# Designing a nanobody against a Bacteroidota HTH cro/C1-type domain-containing protein

Target, the HTH cro/C1-type domain-containing protein: MVTIGQTLQKLRESNGVSGSSIAKAAGLSTATYYNVERGYKEASFIVIFRICRFYEISLHEFADIVTPAELERPELTSIRFMEKRKAKLLRLLQEGTSSEGGTP

Starting nanobody, numbered sequentially along its chain: QVQLQESGGGLVQAGGSLRLSCAASAAILIFLRVGWYRQAPGKERAAAAAAWGGRTRYAADSVKGRFTISRDNAKNTVYLQMNSLKPEDTAVYYCAARQFVSREYDYWGQGTQVTVSS

In silico complex, binder last:
């Protein structure tokens, strides 16, 4: 079974991102971020939010990357709720900028 | 480093369906944005559809509702399901992948020919 921490590690490595860069985005020290990847510390929802914002993906898109076992956890509904809040905030921050649809 | 190989191209009648496959040499496609590009004779290569997080998230207007991207993580493979094919869909189709933090597709396949006859 792949943990959320292992998923975060594979996402970071596949995207060529340093631990220090993603830790800064998550609001964590580099050491604390690595403890999250290794399973020594649980990632809070706000940490996951910040990581998703760094990768420019939604919480829903992140949930699609997580293994099926992790998706069956009770907090999945909370992830979708937080995605709705993030989308509202991002819309407000982007109000003065015209944006096209998705990119290829 | 990562190699992509397309398969499943061929000749199909207009109105028909075809499924292309893109196999990766490593289990990373779920962590990347995957795109299908196509190049028709005498035209430039253009994006047809793209997926990340295992779902189709972009499709060109000419293929919306007809093309979808799916995946089989056990086989490290992404599929392009093409329905209601038209002669103008005739092209060489390329699988490509990029990092979420990148603006460029860095991994490309060799291409597979799709020909749609009237």
């Amino acid at each position: 079974m792949v943990t959320i921490g292992q998923t975060l590690q594979k996402l970071r490595e596949s995207n060529g991102v340093s631990g220090s860069s993603i830790a800064k985005a998550a609001g964590l020290s580099t050491a604390t971020y690595y403890n999250v990847e290794r399973g020594y510390k649980e990632a809070s929802f706000i940490v996951i939010f910040r990581i998703c914002r760094f990768y420019e993906i939604s919480l829903h898109e992140f949930a699609d990357i997580v293994t099926p076992a992790e998706l069956e956890r009770p907090e999945l509904t909370s992830i979708r709720f937080m995605e709705k809040r993030k989308a509202k905030l991002l819309r407000l921050l982007q109000e003065g900028t015209s944006s096209e649809g998705g990119t290829p | 480093q990562v190699q992509l190989q397309e398969s499943g191209g061929g000749l199909v009648q207009a109105g028909g369906s075809l499924r292309l496959s893109c196999a990766a040499s490593a289990a990373i496609l779920i962590f990347l944005r995957v795109g299908w590009y196509r190049q028709a004779p005498g035209k430039e290569r253009a994006a047809a559809a793209a997926a990340w997080g295992g779902r189709t998230r972009y499709a060109a207007d000419s293929v919306k509702g007809r093309f979808t991207i799916s995946r089989d993580n056990a086989k490290n493979t992404v599929y392009l399901q093409m329905n209601s094919l038209k002669p103008e869909d005739t092209a060489v189709y390329y699988c490509a992948a990029r990092q979420f933090v990148s603006r460029e597709y860095d991994y490309w396949g060799q291409g597979t020919q799709v020909t749609v006859s009237s």

All structures and outcomes described here were computed, and none was measured in an experiment.

## Candidate 1

The first mutation put valine in place of Phe100 in the binder's CDR3. The phenylalanine had rested against target Leu11, Asn15, Tyr55, Ile57 and Ile65, with its backbone hydrogen-bonded to Asn15. The candidate was predicted to perform far below the starting design, which remained the working design. No reliable binding pose emerged. Valine is short and branches at its first side-chain carbon, so it probably could not fill this largely hydrophobic pocket.

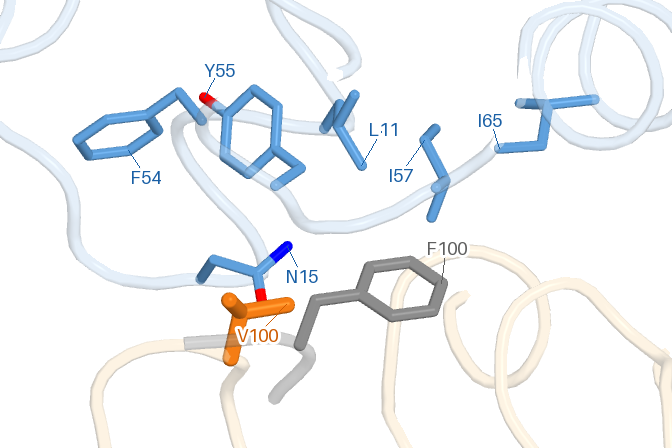
Valine in place of Phe100, with the old side chain gray, the new one orange, and target residues including Leu11, Tyr55 and Ile57 blue. Each close-up shows one of several predicted models, with close polar atoms joined by dashes; some don't hold up in repeat predictions, and the text doesn't count them.

## Candidate 2

Glutamine went in place of Arg33 in CDR1, and leucine in place of Tyr58 in CDR2. The arginine had grazed target Thr103, and the tyrosine had leaned on target Pro104. Predicted binding decreased, and the pair was dropped. Neither new residue kept a stable contact. Binder Leu32 also lost target Ser14, Trp52 its hydrogen bond to target Glu61, and Arg57 its salt bridge to target Asp64. This suggested a wider shift that could not be assigned to either mutation.

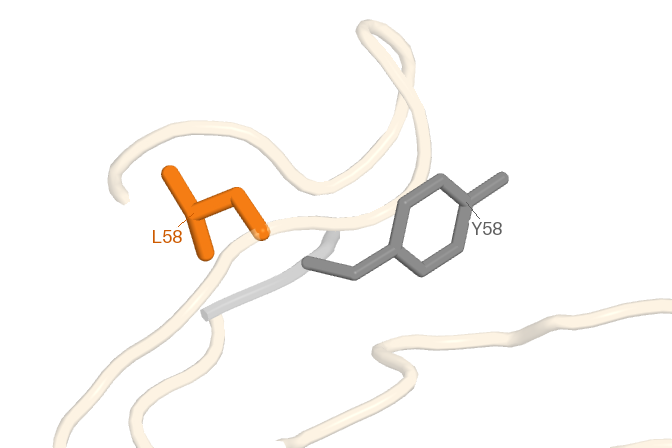
Leucine in place of Tyr58, with the old binder overlaid on the new pose and no target residue near enough to draw.

## Candidate 3

This candidate had tyrosine in place of both Gly53, in CDR2, and Phe100. The glycine had only skirted target Glu61, Asp64 and Ile65, while the phenylalanine occupied the hydrophobic pocket. Once both were introduced, the nanobody became a far weaker binder in the model and was discarded. It could not be placed with confidence. Crowding at position 53 or a buried hydroxyl at position 100 might have been responsible.

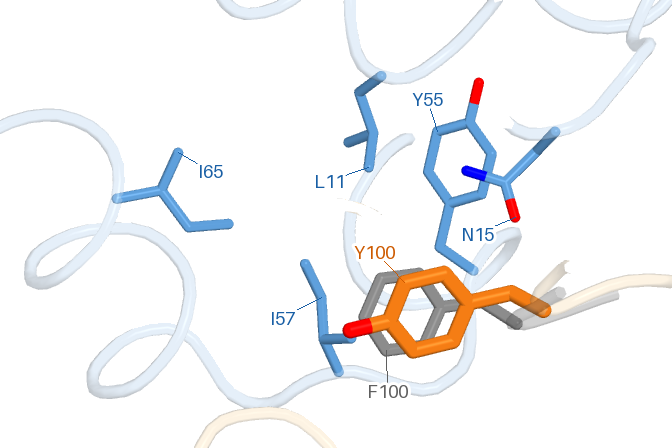
Tyrosine in place of Phe100, beside target Leu11, Asn15, Tyr55, Ile57 and Ile65.

## Candidate 4

Next came isoleucine in place of binder Arg33, which had made only glancing contact with target Thr103. The thing to know about this mutation is that it greatly weakened the predicted interaction, so arginine stayed. The complex had no dependable pose. So light a contact did not explain the loss, though the arginine may have supported the loop or complemented nearby acidic target residues.

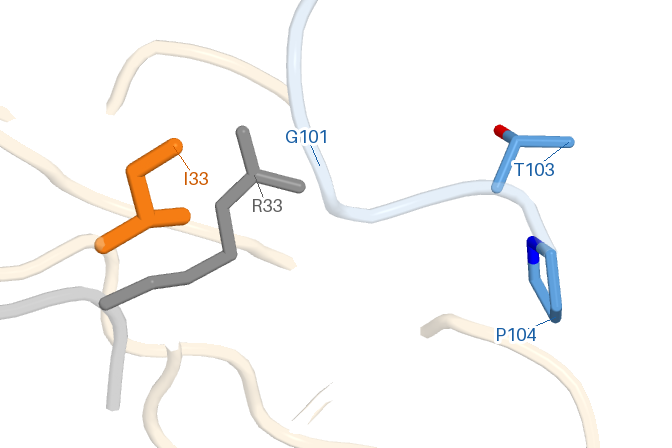
Isoleucine in place of Arg33, near target Gly101, Thr103 and Pro104.

## Candidate 5

Leucine was tried in place of Ala50, a CDR2 residue that had touched target Pro104. In the predictions, the mutation appeared roughly neutral, and it was not adopted. The leucine held no lasting target contact, while binder Arg33 gained a hydrogen bond to the backbone of target Glu56. Either these changes offset each other or the target's terminal proline contributed little.

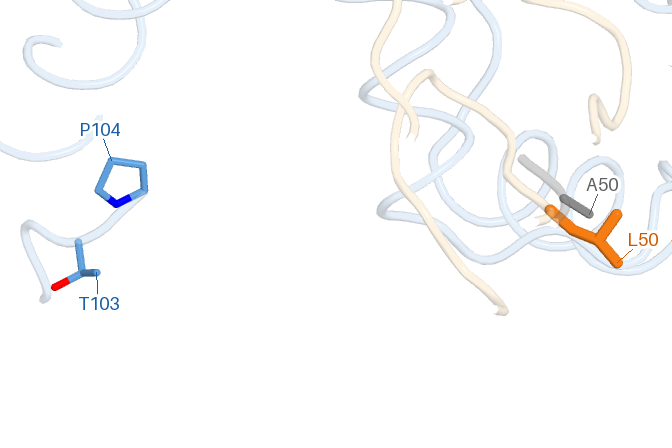
Leucine in place of Ala50, near target Thr103 and Pro104.

## Candidate 6

Histidine went in place of Phe31 in CDR1. The phenylalanine had lain against target Lys10, Leu11, Ser14 and Ile65, with a backbone hydrogen bond to Asn15. When assessed, this candidate fell far short of the working design in predicted binding and was set aside. No credible pose was found. Histidine is also aromatic, but its smaller, more polar ring was probably a poor partner for the target's leucine and isoleucine.

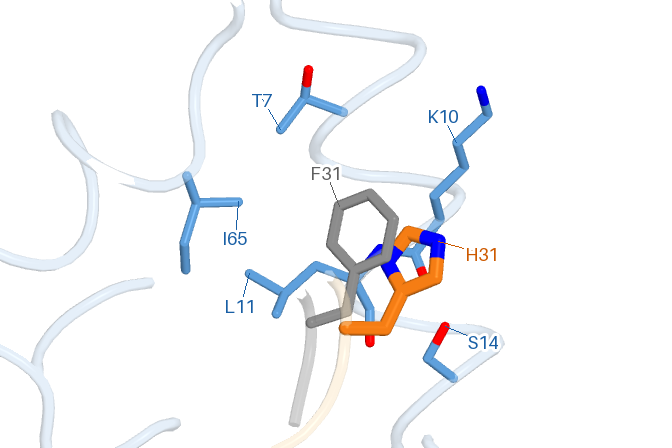
Histidine in place of Phe31, overlaid on the earlier pose beside target Lys10, Leu11, Ser14 and Ile65.

## Candidate 7

Here threonine stood in place of Gln99 in CDR3. The glutamine had touched target Asn15 and hydrogen-bonded to the backbone of target Ser14. Computed binding went down, and glutamine was retained. Threonine still met Asn15 but lost the hydrogen bond, probably because its hydroxyl could not reach as far as the glutamine's amide.

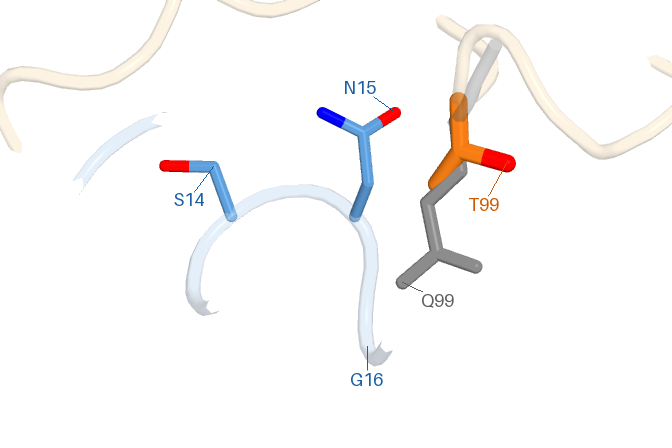
Threonine in place of Gln99, beside target Ser14, Asn15 and Gly16.

## Candidate 8

This mutation placed threonine in place of Phe100, whose ring had sat among target Leu11, Tyr55, Ile57 and Ile65. With it, the nanobody was expected to bind much less tightly, and the working design stood. The model settled on no trustworthy pose. Threonine shares valine's short, branched shape and adds a hydroxyl, so it likely underfilled the pocket and matched its chemistry poorly.

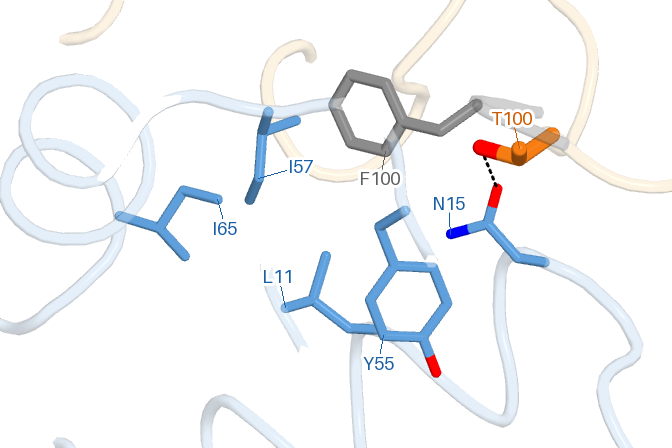
Threonine in place of Phe100, among target Leu11, Asn15, Tyr55, Ile57 and Ile65.

## Candidate 9

Valine went in place of Ile28, a CDR1 residue that had just brushed target Ser14. The point to note is that this left the predicted interaction about the same, and it was not carried forward. Valine brushed Ser14 too, suggesting that one methylene group mattered little at the rim of the interface.

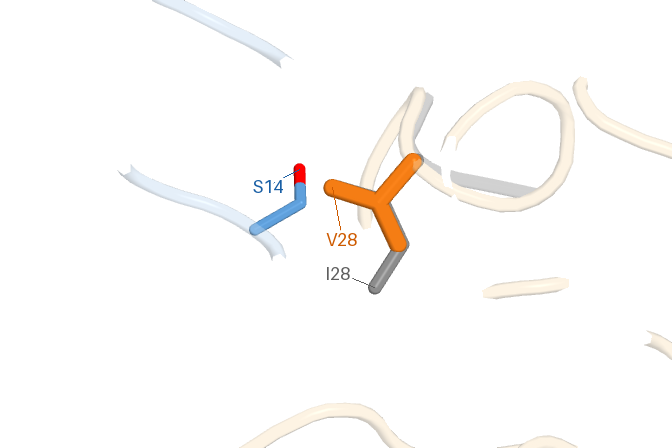
Valine in place of Ile28, next to target Ser14.

## Candidate 10

Leucine was put in place of binder Gln99, which had contacted target Asn15 and the backbone of Ser14. By the calculations, this appeared to compromise binding severely, and it was rejected. The pose became uncertain. Threonine had at least been polar, whereas leucine offered no side-chain hydrogen bonding, a likely handicap at this polar end of a target helix.

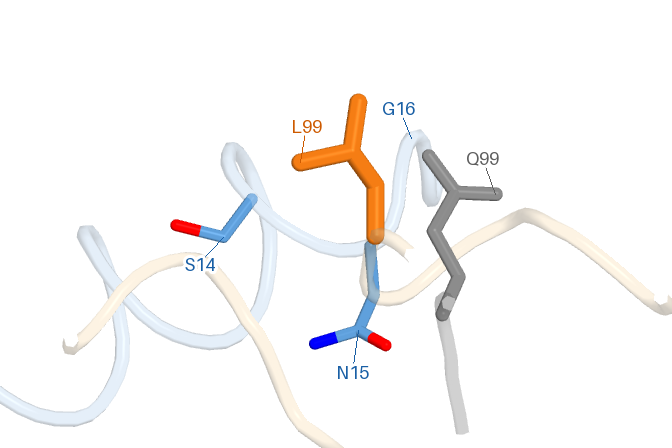
Leucine in place of Gln99, overlaid on the earlier pose beside target Ser14, Asn15 and Gly16.

## Candidate 11

This candidate carried isoleucine in place of Phe31, the binder ring that had covered target Lys10, Leu11, Ser14 and Ile65. It was predicted to underperform the working design by a wide margin, so phenylalanine stayed. No convincing pose resulted. Taken with histidine, this suggested that neither aromaticity nor hydrophobicity sufficed alone, and that the site favored a broad, flat, nonpolar ring.

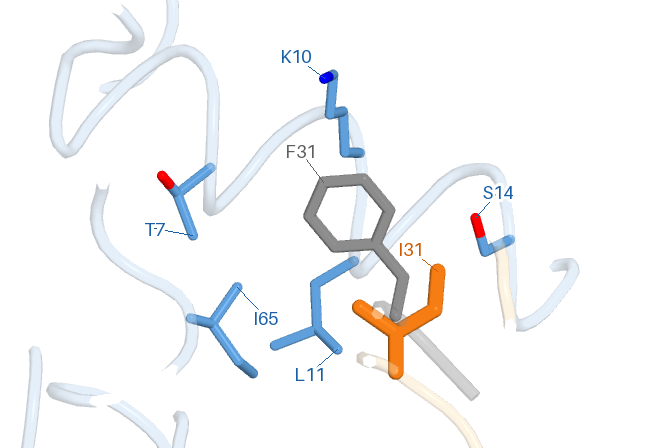
Isoleucine in place of Phe31, beside target Thr7, Lys10, Leu11, Ser14 and Ile65.

## Candidate 12

Tyrosine went in place of Leu32 in CDR1, where the leucine had nestled against target Ser14. The modelled change in binding was a large decrease, and the mutation was dropped. The binder could not be positioned reliably. The bulkier ring may have crowded the target helix or disturbed neighboring binder Phe31.

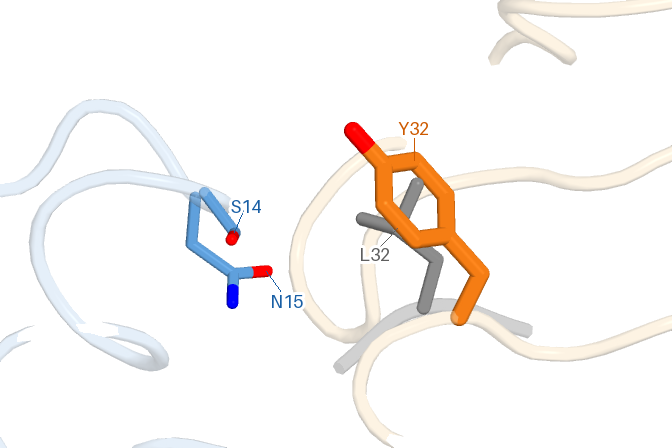
Tyrosine in place of Leu32, near target Ser14 and Asn15.

## Candidate 13

Two mutations came together: arginine in place of Trp52 in CDR2, and leucine in place of Phe100. The tryptophan had touched and hydrogen-bonded to target Glu61, and the phenylalanine had filled the hydrophobic pocket. Once they were introduced, the nanobody became a tighter predicted binder and the new working design.

Arg52 formed a salt bridge with target Glu61 and a hydrogen bond to the backbone of target Glu56. Leu100 kept target Asn15, Tyr55 and Ile57, including the backbone hydrogen bond, but gave up Leu11 and Ile65. Binder Arg33 gained the same partners as Arg52, and the backbone of Gly53 bonded to Glu61, while binder Arg55 and Arg57 lost their salt bridges.

Leucine branches farther out than valine or threonine, which may have let it reach into the pocket. Neither mutation could be credited alone.

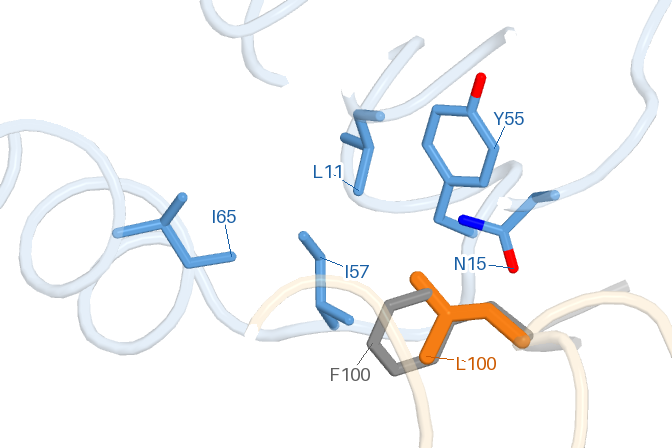
Leucine in place of Phe100, among target Leu11, Asn15, Tyr55, Ile57 and Ile65.

## Candidate 14

Isoleucine then went in place of binder Arg52, which had paired with target Glu61 and the backbone of Glu56. The key point is that this strengthened the predicted interaction, giving a new working design with Ile52 and Leu100.

Isoleucine fitted against target Ile57 and Glu61. Binder Arg57 regained its salt bridge to Glu61 and hydrogen-bonded to the backbone of Glu56, and binder Arg55 paired again with target Asp64. Binder Arg33 and Gly53 lost their recently gained bonds. Position 52 apparently served better as a compact hydrophobic contact, with nearby arginines supplying the charge.

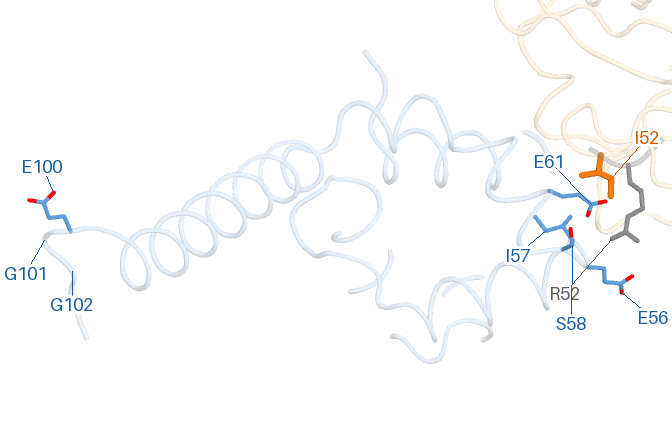
Isoleucine in place of Arg52, beside target Glu56, Ile57, Ser58 and Glu61.

## Candidate 15

Serine was tried in place of binder Leu100, which had contacted target Asn15, Tyr55 and Ile57. According to the model, this appeared to harm binding greatly, and leucine was kept. No firm pose was obtained. Serine could in principle still make the backbone hydrogen bond, so the likelier problem was a small, polar side chain leaving the pocket empty.

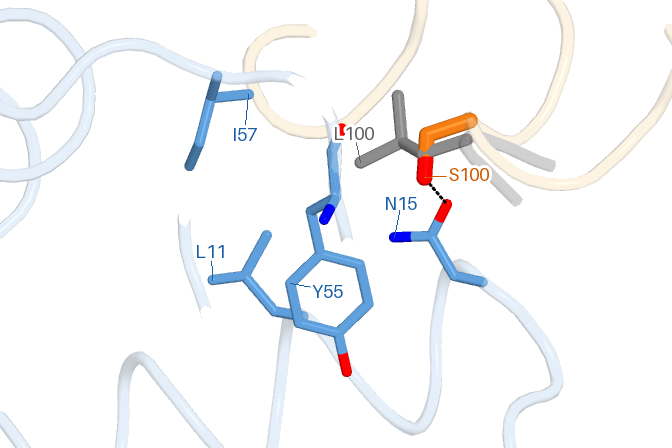
Serine in place of Leu100, beside target Leu11, Asn15, Tyr55 and Ile57.

## Candidate 16

This candidate combined serine in place of Leu29 in CDR1 with phenylalanine in place of Val101 in CDR3. The leucine had made no persistent target contact, while the valine had sat against target Val17, Phe54 and Tyr55. On assessment, predicted binding lay far below that of the working design, and neither mutation was kept. The pose was unresolved. Lost support within CDR1, crowding at position 101, or both could have been the cause.

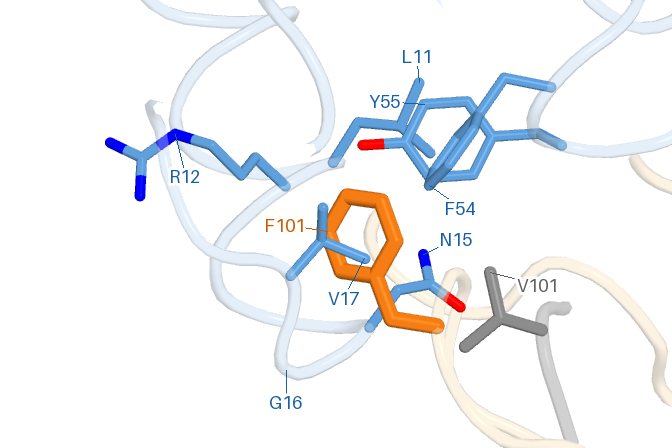
Phenylalanine in place of Val101, overlaid on the earlier pose near target Val17, Phe54 and Tyr55.

## Candidate 17

Arginine in place of Gln99 was paired with phenylalanine in place of Val101. In the working design, the glutamine had touched target Asn15, and the valine target Val17, Phe54 and Tyr55. Predicted binding declined, so the pair was discarded. Both larger side chains kept the same partners, and the contacts therefore explained neither the loss nor which mutation caused it.

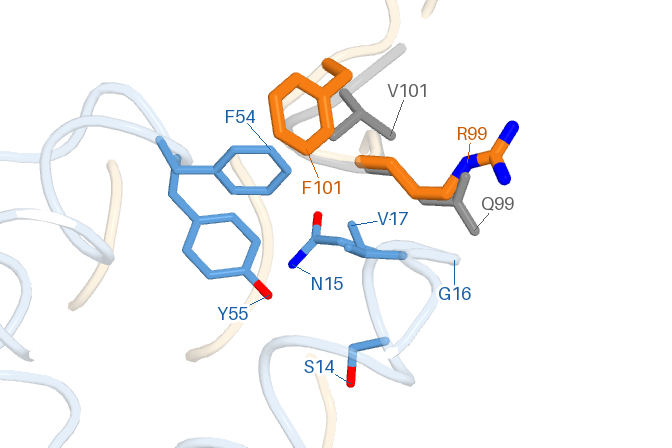
Arginine in place of Gln99 and phenylalanine in place of Val101, with the old binder overlaid on the new pose, near target Asn15, Val17, Phe54 and Tyr55.

## What the target favored

Candidate 14 was the best overall, with isoleucine in place of Trp52 and leucine in place of Phe100. It was predicted to bind far better than the starting nanobody, although its modelled interface was only moderately confident.

Final sequence: QVQLQESGGGLVQAGGSLRLSCAASAAILIFLRVGWYRQAPGKERAAAAAAIGGRTRYAADSVKGRFTISRDNAKNTVYLQMNSLKPEDTAVYYCAARQLVSREYDYWGQGTQVTVSS

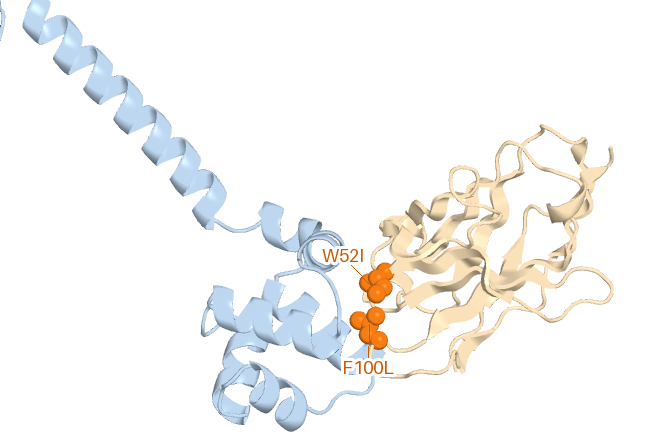
The final complex, with the target pale blue, the binder pale orange and the side chains that differ from the start as orange spheres.

The predictions favored a hydrophobic core. Binder Phe31 supplied a flat, nonpolar ring against target Leu11 and Ile65. Position 100 needed a nonpolar side chain long enough to reach target Tyr55 and Ile57, such as leucine or phenylalanine. The backbones at both binder positions hydrogen-bonded to target Asn15. Smaller hydrophobic contacts completed the core: binder Ile30 on target Ile65, Leu32 on Ser14, Ile52 on Ile57, and Val101 on Val17, Phe54 and Tyr55.

Around this core, the predictions favored polar glutamine at binder position 99, beside target Asn15, and binder Arg55 and Arg57 opposite target Asp64 and Glu61. They argued against short or polar side chains at binder position 100, histidine or isoleucine at 31, and tyrosine at 32. Replacing binder Gln99 or Arg33 also looked risky, as did phenylalanine at 101, though that was tested only alongside other mutations.